The target is the ribonuclease VapC from Actinomycetes.

Target sequence: MTDSTYLPDVNVLFAAHVTGHPHHDVALSWLRLTSRYATCGTTEHGMIRLLSNPAANPDVTTAQAMTALTALRSRRQHTFWRDDTSLAEPLVDTTRMVGHKQVTDFHLLNLAAHYNGVLVTLDGKLERALSPADRKHILTLQP

Starting minibinder sequence: MSEKEKLFEEAMELGKELVKKFGKNIPIIWQLLDDDLIVNIFAFKGGEVKVKELKVNEENIKILRELVK

Folding the sequences together gives this model.
């Protein structure tokens, strides 16, 4: 999907911004080199929460996390997608959703389907769970 | 590989070396601004390192090299 717009999930955004993350290299390289990417309210909120979580980053403030988000949003490759979809009206097969821990993943997949884009994740289990028809809306980064 | 891409790859490797040297308490957060990469290195617990923002370029890569020594 060479001309698609890519929606990195919260974990891809977190990995890209934090050197100590096991997948930092692949996530940062991908994010820096991708031609078109989106954020949405859910991923921006999650990025700030994870970056400033003292269990993960003990000395990172919410102000510093918001500075990183502002920079990410300012790049010409960036677009913003409003979170204006609902899993009550899905564009993807939600019968494949296994439990409460996948709810955000399926929201983001559904949003990507709505915008004719591609959810980018580090979690290969999500891609394997999807119907073949929905796999065109997901890309799993390989370390 | 362009000179900019070589600096970027070196900066990423130096960031990993900083984490090895100073442990998990050195927060290194990257900012992606236009075609540039800015690394934020915050004060290590105990106050040994105080670099806030460092655009990755030829001059600033020297600072990163010194920090890992």
């Amino acid at each position: 999907m060479t001309d698609s717009t890519y929606l990195p999930d919260v974990n891809v955004l977190f990995a890209a911004h934090v050197t100590g993350h096991p997948h930092h290299d692949v996530a940062l390289s991908w994010l820096r080199l991708t031609s078109r990417y989106a954020t949405c309210g859910t991923t921006e909120h999650g990025m700030i929460r994870l970056l400033s979580n003292p269990a993960a980053n003990p000395d990172v403030t919410t102000a510093q996390a918001m500075t990183a988000l502002t920079a990410l949003r300012s790049r010409r490759q960036h677009t913003f997608w409003r979170d204006d979809t609902s899993l009550a009206e899905p564009l993807v097969d939600t019968t494949r959703m296994v439990g409460h821990k996948q709810v955000t993943d399926f929201h983001l997949l559904n949003l990507a389907a709505h915008y004719n884009g591609v959810l980018v994740t580090l979690d290969g289990k999500l891609e394997r769970a999807l119907s073949p028809a929905d796999r065109k809306h997901i890309l799993t980064l390989q370390p | 590989m362009s000179e900019k891409e070589k600096l970027f790859e070196e900066a990423m490797e130096l960031g990993k070396e900083l984490v090895k040297k100073f442990g998990k308490n050195i927060p290194i957060i990257w900012q992606l601004l236009d075609d540039d990469l800015i690394v934020n290195i915050f004060a290590f617990k105990g106050g040994e390192v105080k670099v806030k923002e460092l655009k990755v370029n030829e001059e600033n890569i020297k600072i990163l090299r010194e920090l890992v020594k």

All structures and changes in binding described here are computed, and none has been confirmed by measurement.

Suppose only mutations predicted to improve binding are worth keeping. Does Q31Y qualify? It doesn't; predicted binding is flat. Q31, on the binder's first strand, rests against the target's A68. Tyrosine reaches target A71 as well, but covering more of this helix brings no clear benefit. The starting design remains the current lead.

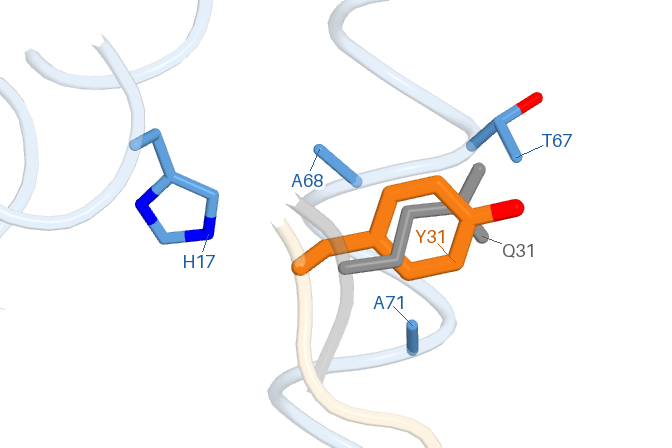
Q31Y near target H17, T67, A68 and A71, with the old side chain in gray, the new one in orange and target residues in blue. The close-ups each come from a single predicted structure, whose polar contacts are dashed; the description keeps to bonds found in a majority of the models.

Is a candidate with V19G and L37E expected to keep, gain or lose binding? It is likely to lose binding, and it has no reliable bound pose. In the current lead, V19 in the binder's first helix touches target T19, and L37 on its second strand meets target L28. Glycine removes a side chain, while glutamate puts charge beside a nonpolar one. Either could be responsible.

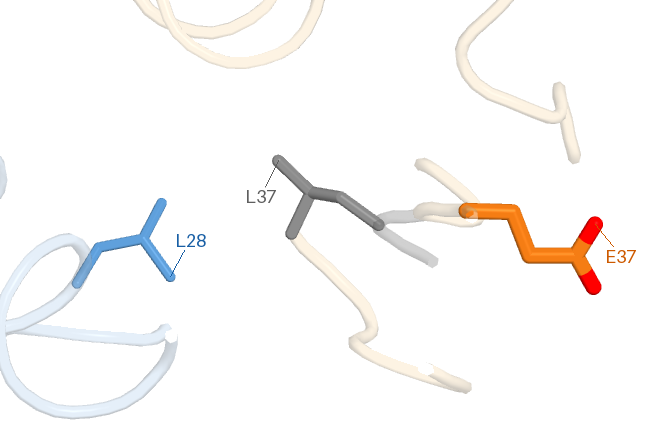
L37E beside target L28, with the variant laid onto the earlier design's pose.

Does W30F hurt the binder's predicted binding? Yes, and its placement becomes uncertain. W30, on the first strand, pairs its backbone with target H17, lies against target H17, H24 and L28, and hydrogen-bonds to target T19 and H24. Phenylalanine is smaller and lacks tryptophan's ring NH, so aromatic character alone seems insufficient here.

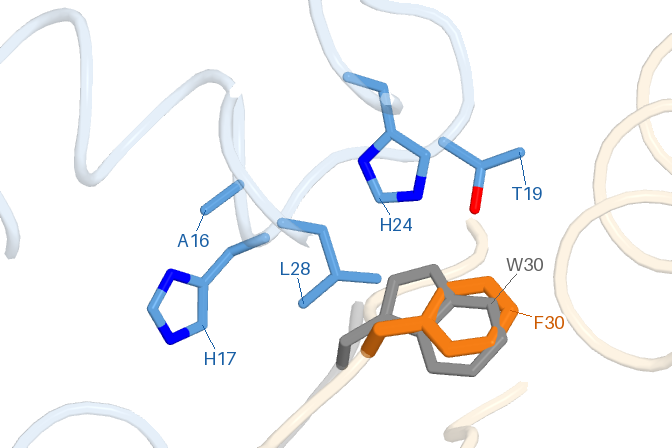
W30F among target A16, H17, T19, H24 and L28.

If we swap in M12P and D34I, does the modelled hold on the target change? Yes, it weakens greatly, leaving no dependable pose. Binder M12 normally rests on target D25 and L28, and binder D34, in a loop, makes a backbone hydrogen bond with target R75. Proline may disrupt the first helix, and isoleucine removes a negative charge near target arginines, but the effects cannot be separated.

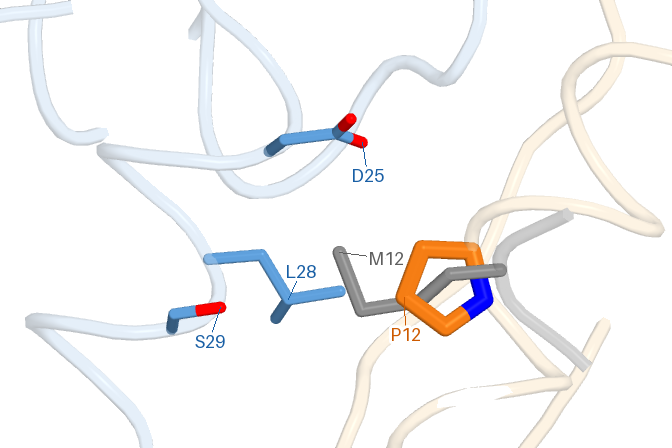
M12P near target D25, L28 and S29, with the variant laid onto the earlier design's pose.

If the binder carried N25R, would its predicted binding get stronger? No, it would stay about the same. N25 sits in a binder loop and only grazes target P58. Arginine finds no lasting partner, which suggests that this position is peripheral.

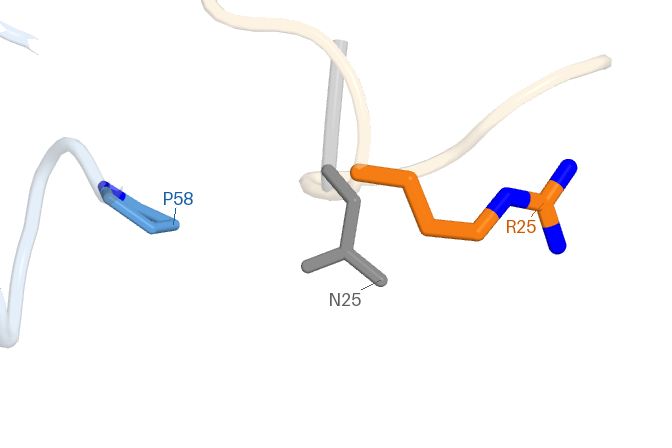
N25R near target P58.

Does L32R qualify as a predicted improvement? It doesn't; computed binding drops sharply, and no convincing pose emerges. L32, on the binder's first strand, nestles among target H17, L28, L31, R32 and R75. An arginine there would probably bury a positive charge against leucines and close to other arginines.

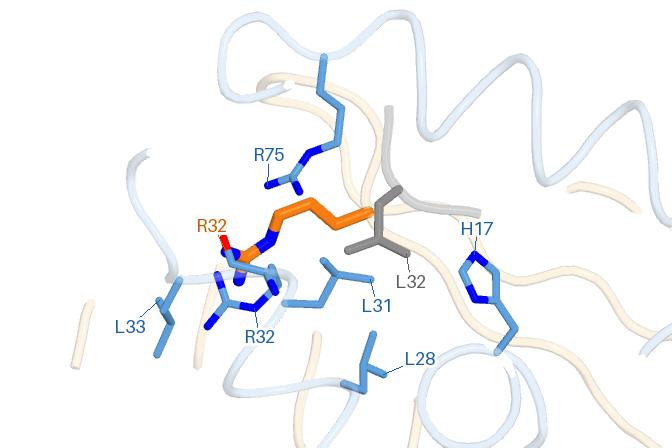
L32R among target H17, L28, L31, R32 and R75, with the variant laid onto the earlier design's pose.

What should we expect from N25H with I28V: binding kept, gained or lost? It is likely to be kept, and the current lead stays. Histidine in the binder's loop brushes target D59 instead of P58. On the first strand, valine preserves I28's packing and backbone pairing with target T19. Both side chains branch near the backbone, a shape that suits strands.

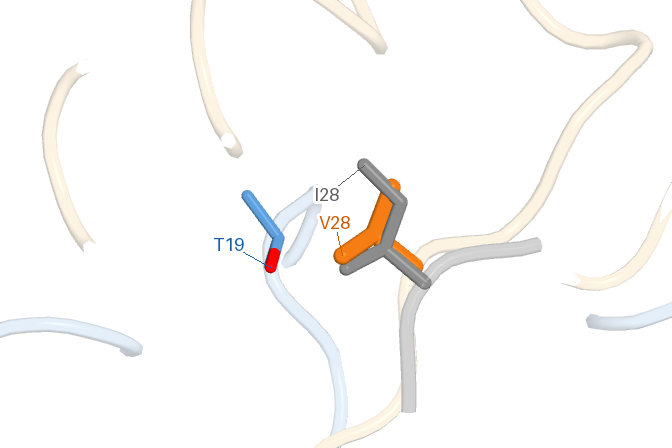
I28V beside target T19.

Is Q31V predicted to hurt binding? No, it is essentially unchanged. Valine leans on target A68 just as the binder's glutamine does, so the amide group appears dispensable.

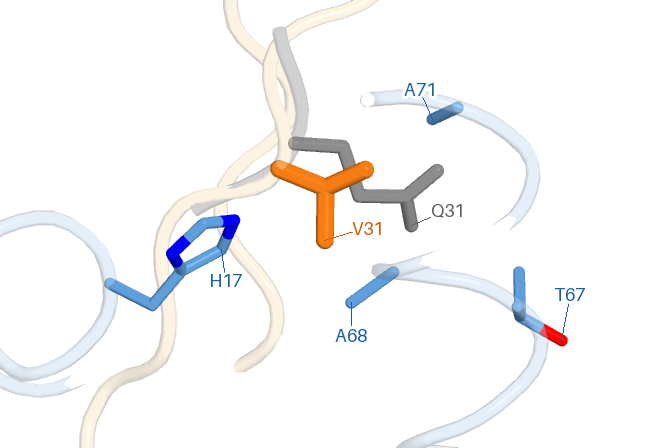
Q31V near target H17, T67, A68 and A71.

With M12I and Q31E swapped in, does the binder hold on any differently in the model? Yes, it holds on far better, and this candidate becomes the current lead. In the first helix, isoleucine keeps methionine's contact with target L28 but leaves target D25. Glutamate at binder position 31 still meets target A68.

Nearby, binder P27 gains contact with target N57 and P58, and binder I29 with target L51, while binder W30 loses target L28. The first strand may be settling into a better fit, though neither mutation can be credited alone.

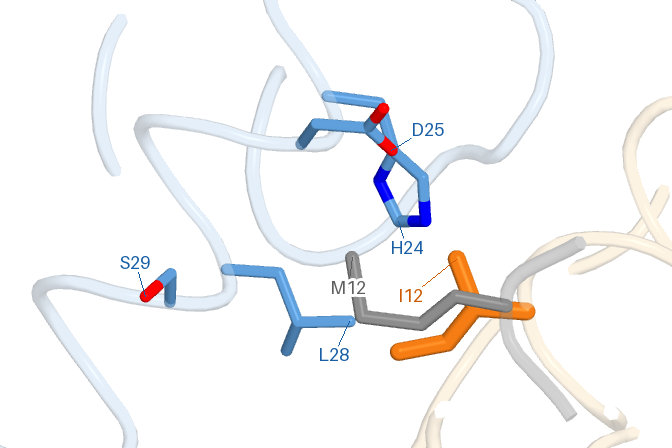
M12I near target H24, D25, L28 and S29.

Would adding F42W strengthen predicted binding? No, it would weaken it severely, with no trustworthy pose left. F42, on the binder's second strand, lies against target V60 and Q64. Tryptophan's larger ring system may simply not fit there.

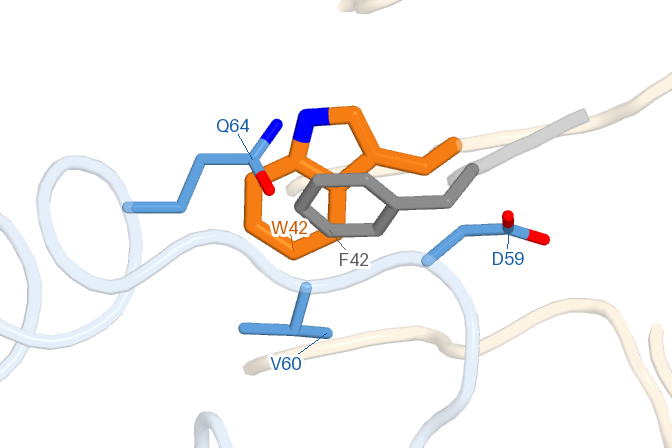
F42W near target D59, V60 and Q64.

Do F8G and L32M together earn a place by improving predicted binding? They don't; it falls steeply, and the bound arrangement is unclear. F8 in the binder's first helix rests on target R32, which also borders binder L32. Glycine removes that ring and can loosen a helix, while methionine replaces a branched side chain with a more flexible one. Either or both may matter.

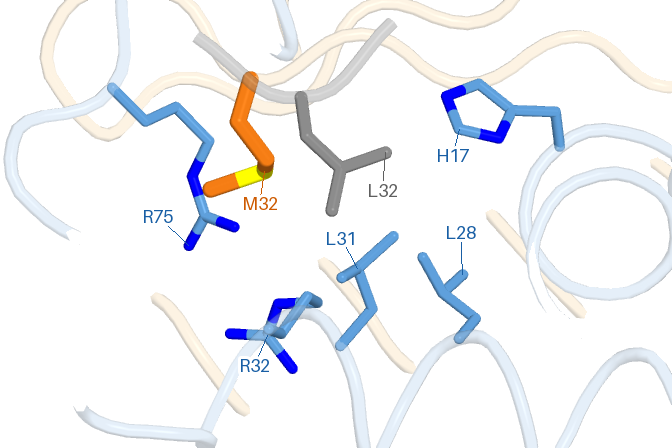
L32M among target H17, L28, L31, R32 and R75, with the variant laid onto the earlier design's pose.

Is the P27G candidate expected to keep, gain or lose binding? It is likely to keep it, so the current lead stands. P27, on the binder's first strand, touches target N57, P58 and V60. Glycine gives up these contacts, while binder F44 picks up target D59. The proline's packing seems expendable.

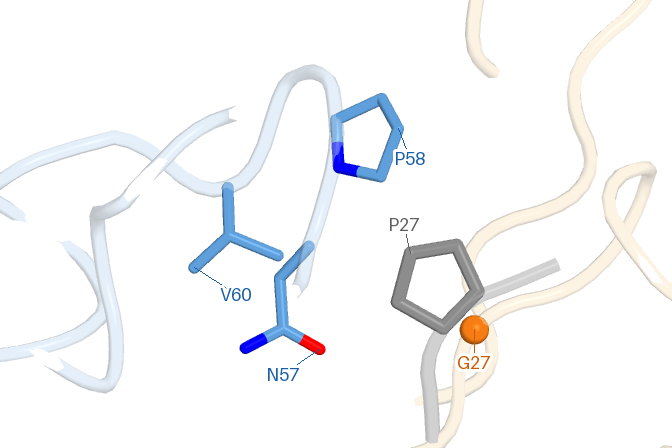
P27G near target N57, P58 and V60.

Does L32I hurt computed binding? No, it helps, and the mutation joins the current lead. Like the binder's leucine, isoleucine touches target H17, L28 and R75, but it trades target L31 and R32 for A16. It remains nonpolar, unlike the arginine tried earlier, and its branching may better suit both the strand and the pocket.

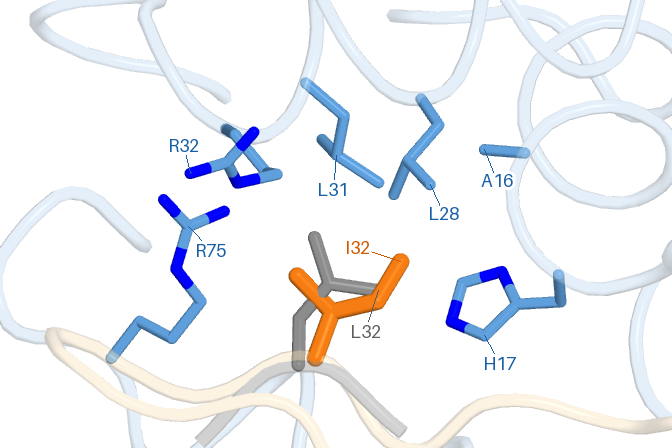
L32I among target A16, H17, L28, L31, R32 and R75.

If we swap in K16R, is the predicted grip any different? Not really, and the mutation is not kept. K16 in the binder's first helix forms a salt bridge with target D25. Arginine preserves it and adds some packing on D25, so either positive side chain appears to serve.

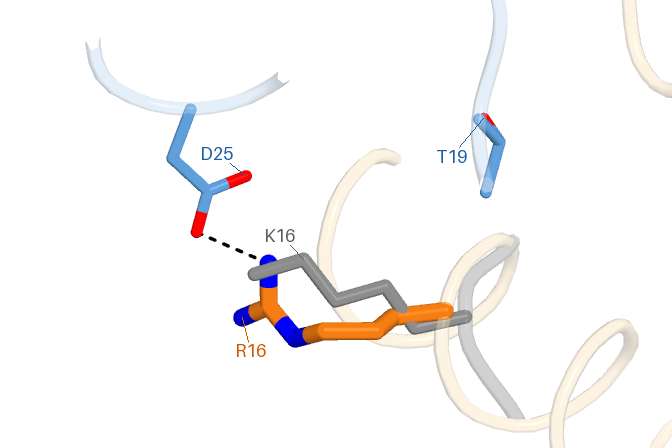
K16R near target T19 and D25.

If the binder carried D35L, would its modelled binding get stronger? No, it would become much weaker, without a well-defined pose. Binder D35 has only a glancing contact with target R76 in the current lead, too little to explain the loss. It does form a salt bridge with R76 in the starting design, so its charge may matter, or aspartate may help shape this loop.

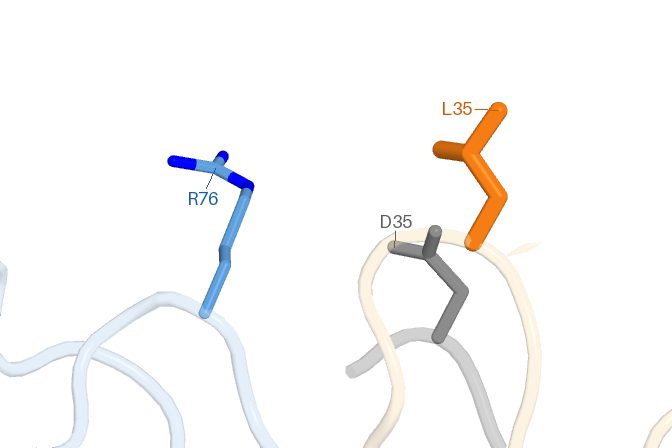
D35L near target R76.

Does P27T qualify as a predicted gain? It qualifies; computed binding goes up, and this candidate becomes the current lead. Threonine keeps proline's contact with target N57 but lets go of P58 and V60. Binder F42 gains target D59, while binder I29 loses target L51. These contacts do not readily explain the gain. Threonine's preference for strands, which proline and glycine both lack, is one possibility.

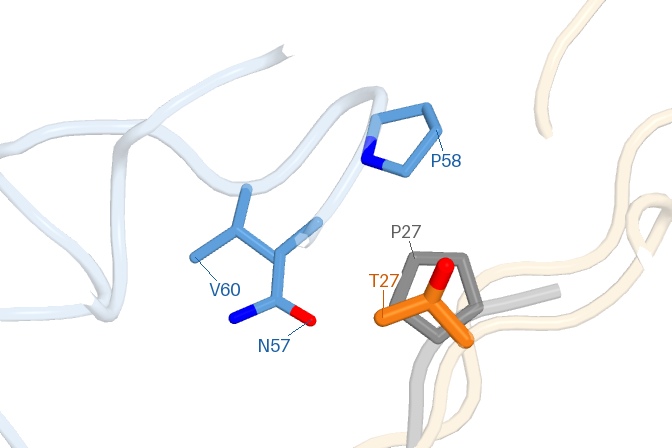
P27T near target N57, P58 and V60.

Are I28F and L33M together expected to keep, gain or lose binding? They are likely to lose a great deal. Yet phenylalanine retains binder I28's packing and backbone bond with target T19, and methionine in the binder's loop touches target A71 as leucine does. Binder I29 even regains target L51. The contacts do not account for the loss or show which mutation causes it.

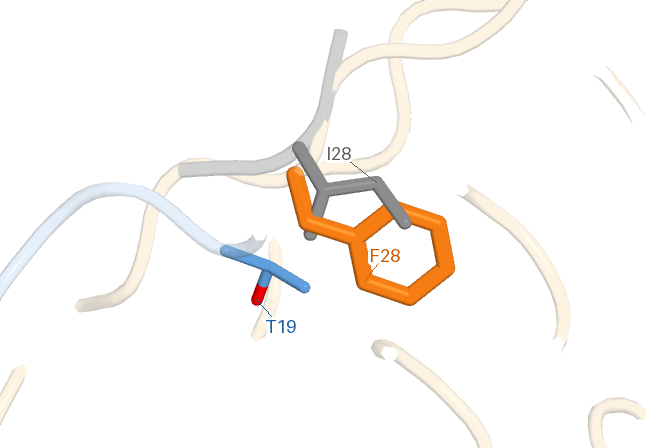
I28F beside target T19.

Do I28V and E31D hurt predicted binding? No, it is essentially unchanged, and neither is carried forward. Valine again maintains the binder's pairing with target T19. Binder E31 now lies against target T67, A68 and A71, which the shorter aspartate only skims, and binder W30 loses its packing on target H17. A snug fit at position 31 seems unnecessary.

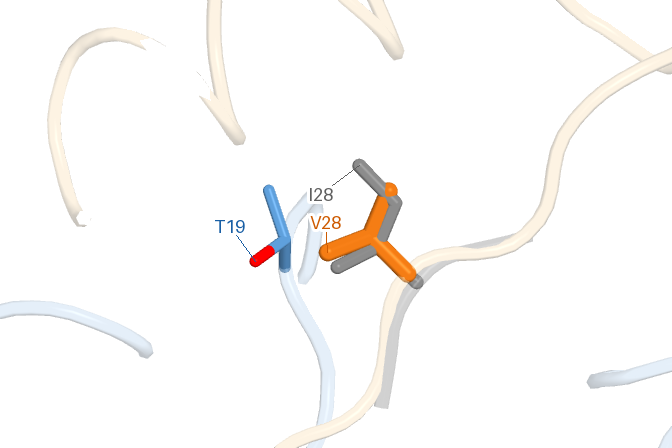
I28V, from the candidate that also carries E31D, beside target T19.

With L67M swapped in, does the binder's modelled hold change? Not really, and the current lead stays. Position 67 is in the binder's second helix, where neither leucine nor methionine makes lasting contact with the target.

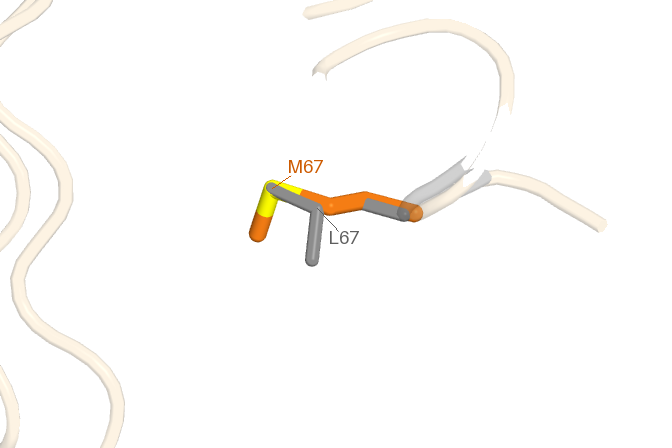
L67M, with no target residue close enough to be drawn.

The best design overall carries M12I, P27T, Q31E and L32I. It is predicted to bind far better than the starting design, with a confidently modelled interface.

Final sequence: MSEKEKLFEEAIELGKELVKKFGKNITIIWEILDDDLIVNIFAFKGGEVKVKELKVNEENIKILRELVK

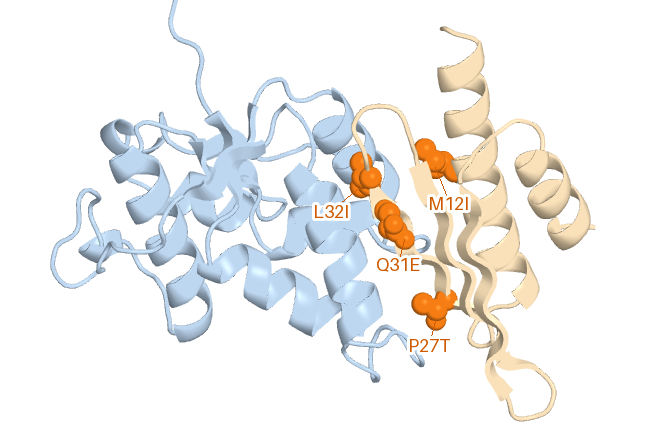
The whole final complex, with the target in pale blue, the binder in pale orange and side chains that differ from the start as orange spheres.

Against this target, the predictions favor a binder strand that pairs its backbone with target H17 and T19. Along it, they prefer threonine at position 27, tryptophan at 30, and isoleucine at 32, set among target A16, H17, L28 and R75. Isoleucine or valine serves at 28. Binder position 31 is tolerant, although the large predicted gain comes with glutamate there and isoleucine at 12 together.

Around that strand, the favored design places binder I12 on target L28, binder F8 on target R32, a positive side chain at 16 by target D25, and binder F42 against target D59, V60 and Q64. It also keeps the binder's acidic D34 and D35 loop near target R75 and R76.

The predictions argue against arginine at binder position 32, phenylalanine at 30, tryptophan at 42 and leucine at 35. Glycine or proline in the first helix, glutamate at 37, isoleucine at 34, phenylalanine at 28 and methionine at 32 or 33 also call for caution, though each appears only in a losing pair. The changes tried at binder positions 25 and 67 make little predicted difference.